# Reading a minibinder's interface with a DUF541 protein

The starting design is a 63-residue minibinder that lays its third strand along a target strand and its helix across the neighbouring surface. The target is a DUF541 domain-containing protein from Candidatus Hydrogenedentes. Every structure and outcome here is computed, and none is measured.

Target sequence: MKSPLFRFVMVLTLLLLPAAGRAADTPVVINTGVGTALTVPGSVLFTFQKRFEGPDVKSAVESAGAFIAEMQQLLRSGEVQPAVVSSVPPLLTNLDSACVWAQVRAEFLMTTMNTPSTGPVQYGLLCDKMSALAAAQGATLVQPKLLPPDRDLTADAAVAKAVEVAYSQAEAVATAVRSAIYAVGSAEILEVAWEDEPAVEPGEVPQIKCTARVRMTYTLGPVE

Starting binder: DIIEIETRNYRIIIVPVPPPKGRPATIVILRIRKDIEGQPSTARTLVKIIRRIQRRIERRRRR

Predicted complex (target, then binder):
């Protein structure tokens, strides 16, 4: 089995632009770094969806609006109250049949559910209540989604790790070809992805993983 | 001076990096798709990281 580093160096060498342009005078390393960051959930998001159909579009939209208002009232009147309740405008799916989708979202803080001994039970009770509410209102409850407390902070950490991984890899390539890194040429964030529902073992606090992929280009030059 | 260019699908940030005397200016181009959440914070963090890495590169070349 051939070394991945040797194949990587060979491919990069062949991809160098000819001397007709600036790129031909400056060898480069292009690689992708992958970085991850973990956080405990800050909140859980429940999404309720219901389809409405009426004799005309106006009637369907009015029924959807009534559902949204009733859901918001019921969610805010519960024993555990959501931190945020939101909705989107009713979505028209078919003008000919006057069919409209309604969506209501409720976000609950998980600060009372972070305790390893009682948190899973408290989360289960909340899920049961939301499921019962959905059933009582004839709505579909989407799979609950765990949300990070500071999405930007966790994404930034993942991006930082991805860039450091790419730099370390570029240093190894440069050393292997007896060259030095002279400059960062470019950086592109290819992906910032969240694991929707991380695996939870009994007794473990659930976590959310952010994975970032960054493409880096580094210019090479002679070793001094 | 950072230059930000907004297109339909991308936010592009041009970061000038001063070169050693007698060489053309180096421009780092950051491309961030608009569908990535946290774009403003992520872009600023990436600029900071790139500048830190560039300073590390320059220090190593002088040693």
């Amino acid at each position: 089995m051939k070394s991945p580093l040797f194949r990587f160096v060979m491919v990069l060498t062949l991809l160098l632009l000819p001397a007709a342009g600036r790129a031909a005078d400056t060898p480069v390393v292009i690689n992708t770094g992958v970085g991850t960051a973990l956080t405990v959930p800050g909140s859980v998001l429940f999404t309720f969806q219901k389809r409405f159909e009426g004799p005309d579009v106006k009637s369907a939209v009015e029924s959807a609006g009534a559902f949204i208002a009733e859901m918001q009232q019921l969610l805010r009147s519960g024993e555990v109250q959501p931190a945020v309740v939101s909705s989107v405008p009713p979505l028209l799916t078919n003008l000919d049949s006057a069919c409209v989708w309604a969506q209501v979202r409720a976000e609950f803080l998980m600060t009372t559910m972070n305790t390893p001994s009682t948190g899973p039970v408290q989360y289960g009770l909340l899920c049961d209540k939301m499921s019962a509410l959905a059933a009582a209102q004839g709505a579909t409850l989407v799979q609950p989604k765990l949300l990070p407390p500071d999405r930007d902070l966790t994404a930034d950490a993942a991006v930082a790790k991805a860039v450091e991984v790419a730099y370390s890899q570029a240093e190894a390539v440069a050393t292997a070809v007896r060259s030095a890194i002279y400059a960062v040429g470019s950086a592109e964030i290819l992906e910032v992805a969240w694991e929707d529902e991380p695996a939870v073992e009994p007794g473990e606090v659930p976590q959310i993983k952010c994975t970032a992929r960054v493409r880096m280009t580094y210019t090479l030059g002679p070793v001094e | 001076d950072i230059i930000e260019i907004e297109t339909r699908n991308y936010r592009i940030i041009i970061v000038p990096v001063p070169p050693p005397k007698g060489r053309p200016a180096t421009i780092v181009i950051l491309r961030i798709r608009k569908d990535i959440e946290g774009q403003p914070s992520t872009a600023r963090t990436l600029v900071k990281i790139i500048r830190r890495i560039q300073r590390r590169i320059e220090r190593r070349r002088r040693r």

Binder Ile29 and Arg31 make backbone hydrogen bonds with the target strand at Ala187 and Ile189. The binder's helix runs from target Asp152 and Asp156, past Val163, to Tyr167 and Tyr182. Substitutions are always in the binder, and the contact partners named are always the target's. The starting design is the first running best.

## The strand pairing and the helix beside it

Problem 1. Ile29 pairs with target Ala187, Leu46 rests on Ile189, and Arg60 forms a salt bridge with Glu171. Would a variant changing isoleucine 29 to leucine, leucine 46 to aspartate and arginine 60 to leucine be expected to beat the running best?

Solution. Probably not; it is predicted to fall short, and its placement is uncertain. Burying a charge against Ile189 and removing a salt bridge are both plausible costs.

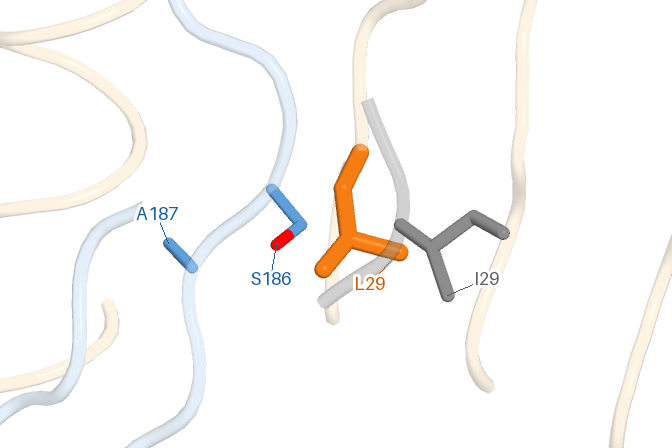
Isoleucine 29 to leucine, overlaid on the earlier pose near target Ser186 and Ala187, with the old side chain gray, the new orange and target residues blue. Each close-up shows one of several predicted models, with close polar atoms joined by dashes; the text counts only contacts that most of the models share.

Problem 2. Ile29 bonds through its backbone, while Arg33 only grazes target Leu190. What is the predicted net effect of isoleucine 29 to methionine with arginine 33 to tryptophan?

Solution. No net effect, so neither is kept. The variant has no reliable pose from which to read a reason.

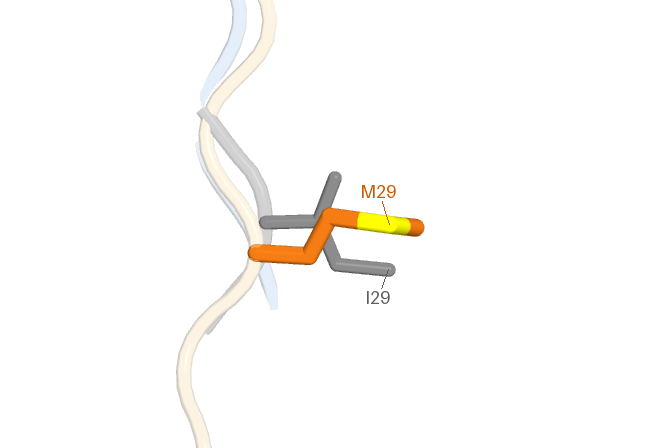
Isoleucine 29 to methionine, with no target residue close enough to draw.

Problem 3. Loop residue Arg23 brushes target Tyr182, Ile29 pairs with Ala187, and Ile57 sits against Tyr167 and Ile181 through Ala183. Would arginine 23 to lysine, isoleucine 29 to glutamine and isoleucine 57 to tyrosine disrupt modelled binding?

Solution. Yes, predicted binding suffers. The pose is uncertain, though tyrosine may be too bulky for its site.

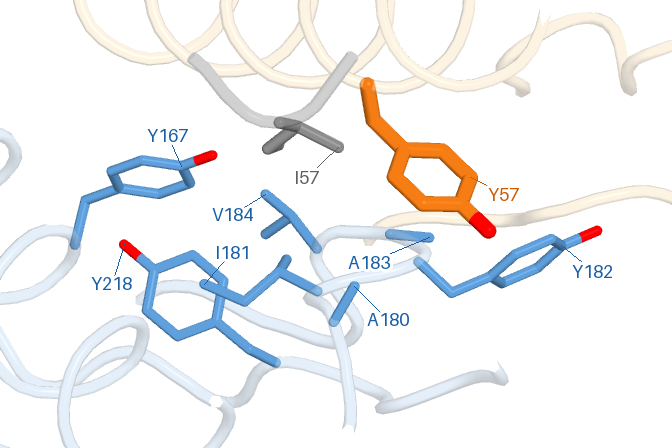
Isoleucine 57 to tyrosine among target Tyr167, Ala180 through Val184, and Tyr218.

## Along the helix face

Problem 4. Arg23 brushes target Tyr182, Gln39 has no lasting contact, and Ile53 leans on Tyr167. How do arginine 23 to lysine, glutamine 39 to serine and isoleucine 53 to glutamine affect the computed favourability of binding?

Solution. It goes up, and all three enter the running best. Lys23 makes no steady contact, but Ser39 hydrogen-bonds to Asp152 and Arg60 to Tyr167. Gln53 touches Tyr167 and Val184 and hydrogen-bonds to Tyr218. An amide may suit this partly polar site, though the credit cannot be divided.

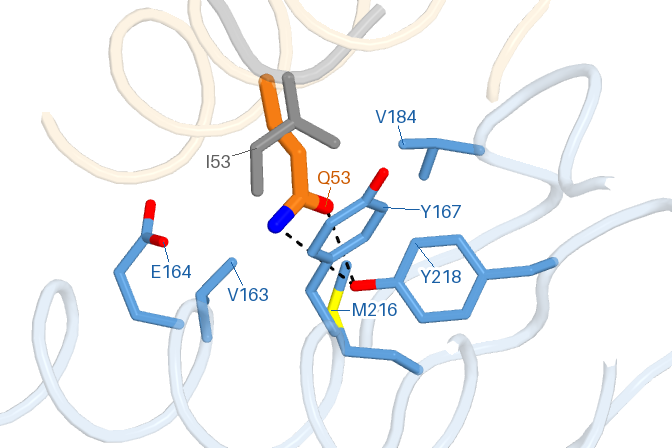
Isoleucine 53 to glutamine near target Tyr167, Val184 and Tyr218.

Problem 5. Arg60 now bonds to target Tyr167 and Glu171. If built, would an arginine 60 to lysine variant be expected to outdo the running best?

Solution. Probably not; they are predicted to be even, and arginine stays. Lysine keeps the Glu171 salt bridge, suggesting that charge is what matters here. The Tyr167 bond goes, as do those from binder Ser39 and Thr42 to Asp152 and Asp156.

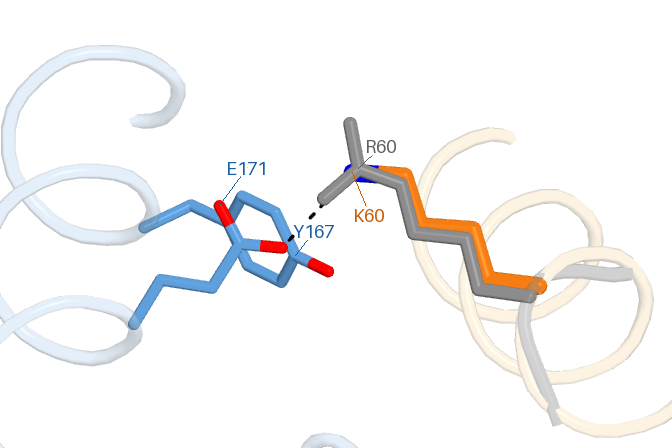
Arginine 60 to lysine beside target Tyr167 and Glu171.

Problem 6. Mid-helix, Ile50 nestles against target Val184, Ala187 and Met216. What net change in binding is predicted for isoleucine 50 to proline?

Solution. A large loss, with no dependable pose. Proline lacks the backbone hydrogen that a helix needs, so it probably distorts the binding face.

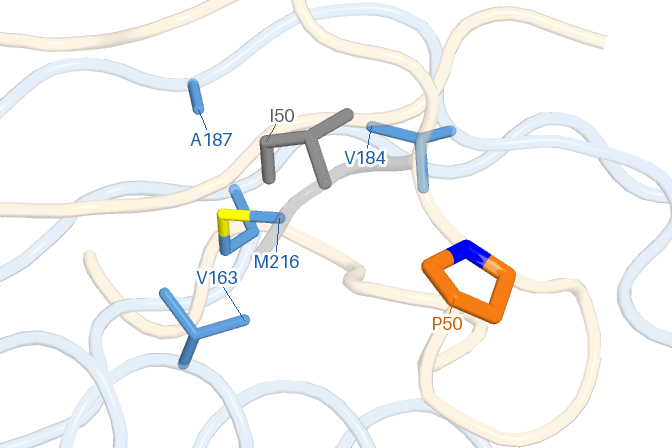
Isoleucine 50 to proline, overlaid on the earlier pose near target Val184, Ala187 and Met216.

Problem 7. Ile57 lies among target Tyr167, Ile181 through Ala183, and Tyr218; Arg60 holds Tyr167 and Glu171. Would isoleucine 57 to tyrosine with arginine 60 to methionine disturb predicted binding?

Solution. Yes, severely, and the placement is unreliable. Crowding at 57, the missing charge at 60, or both could be responsible.

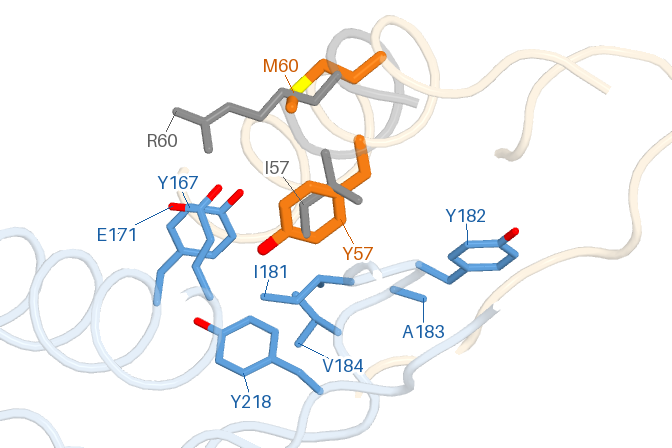
Isoleucine 57 to tyrosine and arginine 60 to methionine near target Tyr167, Glu171 and Tyr182.

## The two ends of the helix

Problem 8. Arg33 skims target Glu188 and Leu190, Ser41 touches Asp152, and Arg61 lies on Tyr182. How does computed favourability respond to arginine 33 to alanine, serine 41 to methionine and arginine 61 to methionine?

Solution. It is essentially unaffected, so none is retained. Ala33 and Met41 just reach Ile189 and Asp156 respectively, and the Ser39 and Thr42 hydrogen bonds lapse. Met61 still covers Tyr182, suggesting that this contact needs no charge.

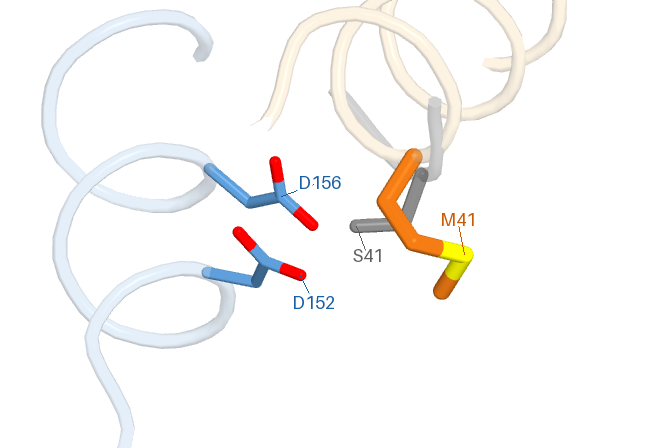
Serine 41 to methionine beside target Asp152 and Asp156.

Problem 9. Loop residue Pro20 has no steady partner, and Ser41 touches target Asp152. Would proline 20 to alanine with serine 41 to histidine be expected to surpass the running best?

Solution. Most likely, yes, and both are carried forward. Ala20 remains free, while His41 contacts Asp152 and Asp156 and hydrogen-bonds to the latter. Binder Thr42 settles on Ile189, although it and Ser39 lose their hydrogen bonds. A longer hydrogen-bond donor plausibly suits these acids, but histidine is not tested alone.

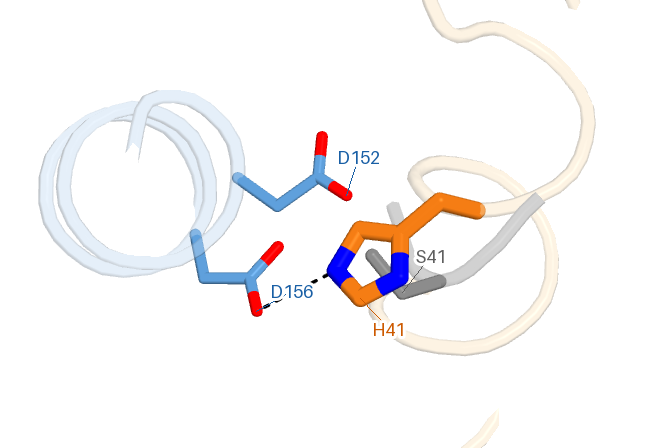
Serine 41 to histidine beside target Asp152 and Asp156.

Problem 10. Arg31 pairs with the target strand and touches Glu188, His41 bonds to Asp156, and Ile57 fills the site by Tyr167. What is the modelled net result of arginine 31 to histidine, histidine 41 to asparagine and isoleucine 57 to valine?

Solution. A large loss in predicted binding, with no trustworthy pose. Shortening side chains at three contact sites may weaken several holds at once.

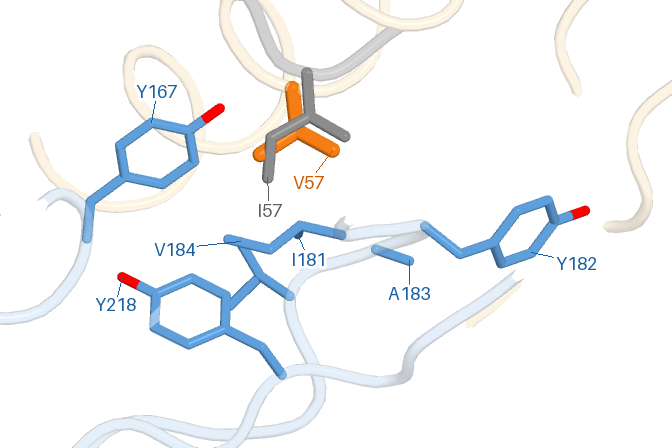
Isoleucine 57 to valine near target Tyr167, Tyr182 and Tyr218.

## The nonpolar patch and its rim

Problem 11. Ile50 contacts target Val184, Ala187 and Met216, and Arg60 pairs with Glu171. Would isoleucine 50 to threonine with arginine 60 to lysine upset computed binding?

Solution. No, it looks undisturbed, and the running best stands. Lys60 preserves the salt bridge. Thr50 only skims its three neighbours, so tight packing here may be dispensable.

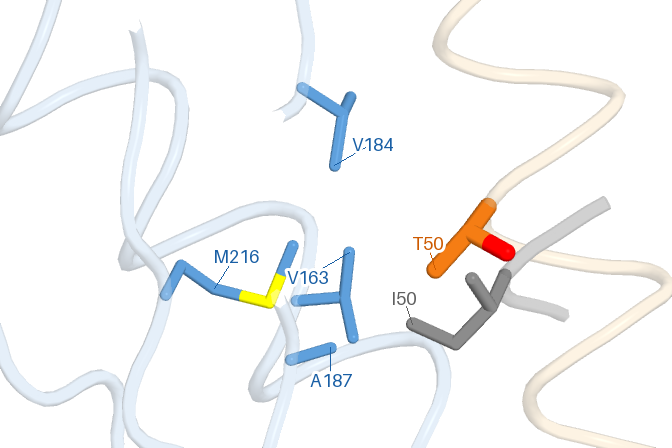
Isoleucine 50 to threonine near target Val184, Ala187 and Met216.

Problem 12. Leu30 rests on target Ala187, Arg56 bridges to Glu164 and touches Tyr167, and Arg61 lies on Tyr182. What do leucine 30 to phenylalanine, arginine 56 to lysine and arginine 61 to lysine do to predicted favourability?

Solution. It drops sharply, and no pose is convincing. The lysines conserve charge, so phenylalanine crowding the strand is one suspect, though arginine's shape may also matter.

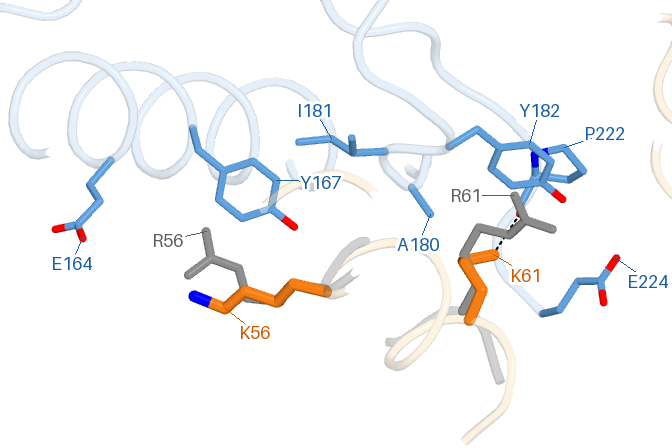
Arginine 56 to lysine and arginine 61 to lysine near target Glu164, Tyr167 and Tyr182.

Problem 13. Ile50 meets target Val184, Ala187 and Met216, while Gln53 hydrogen-bonds to Tyr218. Would isoleucine 50 to methionine with glutamine 53 to methionine be expected to beat the running best?

Solution. Probably not; predicted binding is weaker. Both methionines reach Val163, but the Tyr218 bond disappears, and binder residues 28 and 50 lose Val184. Added nonpolar contact apparently fails to compensate.

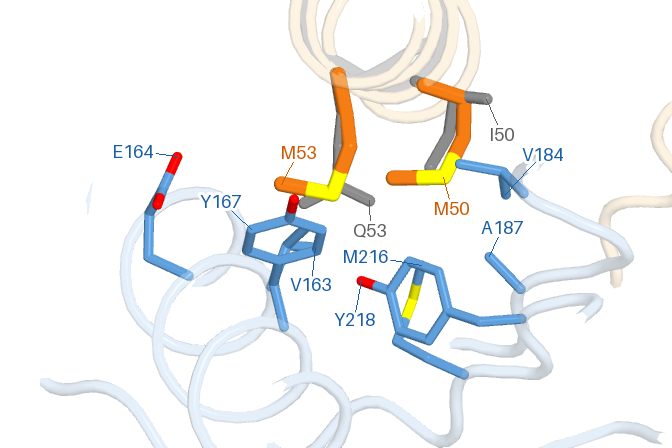
Isoleucine 50 to methionine and glutamine 53 to methionine near target Val163, Val184 and Tyr218.

Problem 14. Ile49 lies against target Val159, Ala160 and Val163. What net effect on binding is computed for isoleucine 49 to leucine?

Solution. None to speak of, so isoleucine stays. Leucine keeps Val159 and Ala160 but loses Val163, and similar size and hydrophobicity seem sufficient.

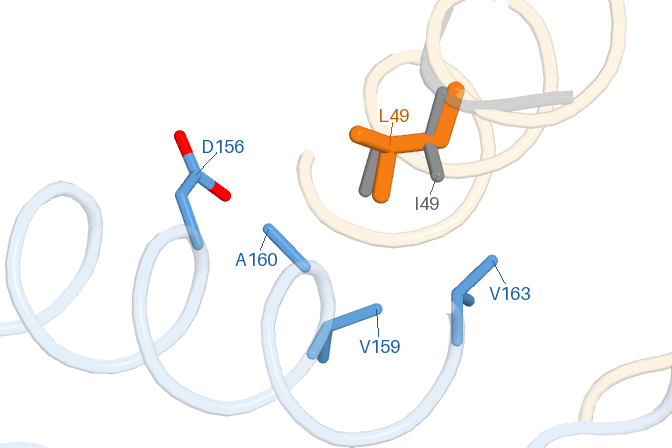
Isoleucine 49 to leucine near target Val159, Ala160 and Val163.

Problem 15. Near the start of the helix, Thr42 touches target Ile189. Would threonine 42 to leucine disrupt predicted binding?

Solution. No, it greatly enhances it in the model and joins the running best. Leu42 packs against Ala155 instead. Leucine probably fits this nonpolar spot better and steadies the helix, since the one changed contact hardly explains so large a gain.

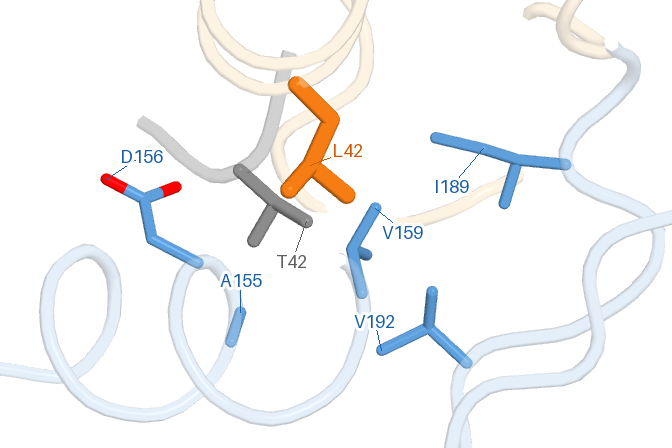
Threonine 42 to leucine near target Ala155, Val159, Ile189 and Val192.

Problem 16. Arg31 pairs with the target strand and bridges to Glu188, close to the like charge of Arg215. Gln54 touches Ala183 and bonds to the Val184 backbone, and Arg61 lies on Tyr182. How do arginine 31 to lysine, glutamine 54 to glutamate and arginine 61 to tyrosine affect modelled favourability?

Solution. It hardly moves, so none is adopted. Lys31 keeps the pairing, shedding both the salt bridge and the repulsion. Glu54 still bonds to Val184, and Tyr61 shifts to Ala180. Binder Lys23 gains a bond to the Tyr182 backbone, while Ile57 loses Tyr218. These changes may cancel.

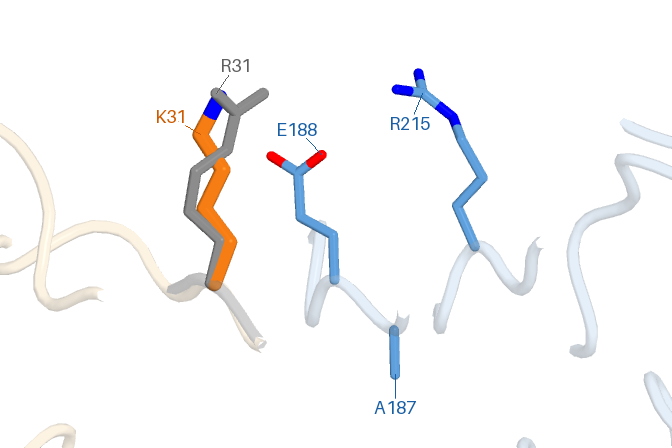
Arginine 31 to lysine near target Ala187, Glu188 and Arg215.

## The whole interface

The best design overall comes from trial 15. It carries Ala20, Lys23, Ser39, His41, Leu42 and Gln53, has a confidently modelled interface, and is predicted to bind far better than the start.

Final binder: DIIEIETRNYRIIIVPVPPAKGKPATIVILRIRKDIEGSPHLARTLVKIIRRQQRRIERRRRR

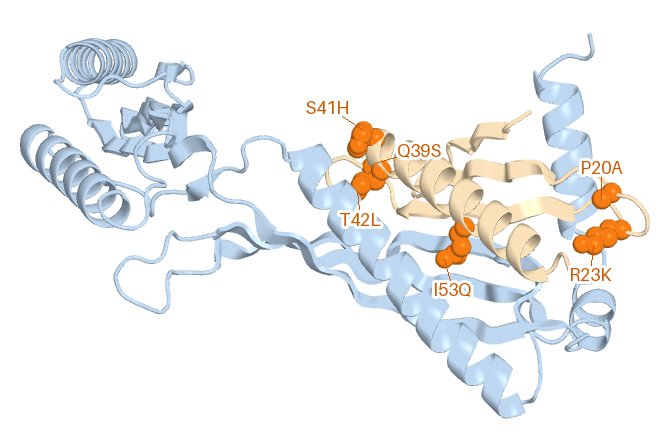
The final complex, with the target pale blue, the binder pale orange and side chains that differ from the start as orange spheres.

The predictions favor a binder whose residues 29 and 31 pair with the target strand, beside a helix with nonpolar side chains at 42, 46, 49 and 57. Leucine at 42, against target Ala155, is the clearest single gain. Hydrogen-bonding side chains appear to suit 41 and 53, facing target Asp156 and Tyr218, and positive charges suit 56 and 60, facing Glu164 and Glu171. Position 50 accepts isoleucine or threonine, but proline should be avoided.

Other warnings come only from combined substitutions. They argue against resizing Ile57, putting an acid at 46 or phenylalanine at 30, removing the charge at 60, and placing methionines at both 50 and 53.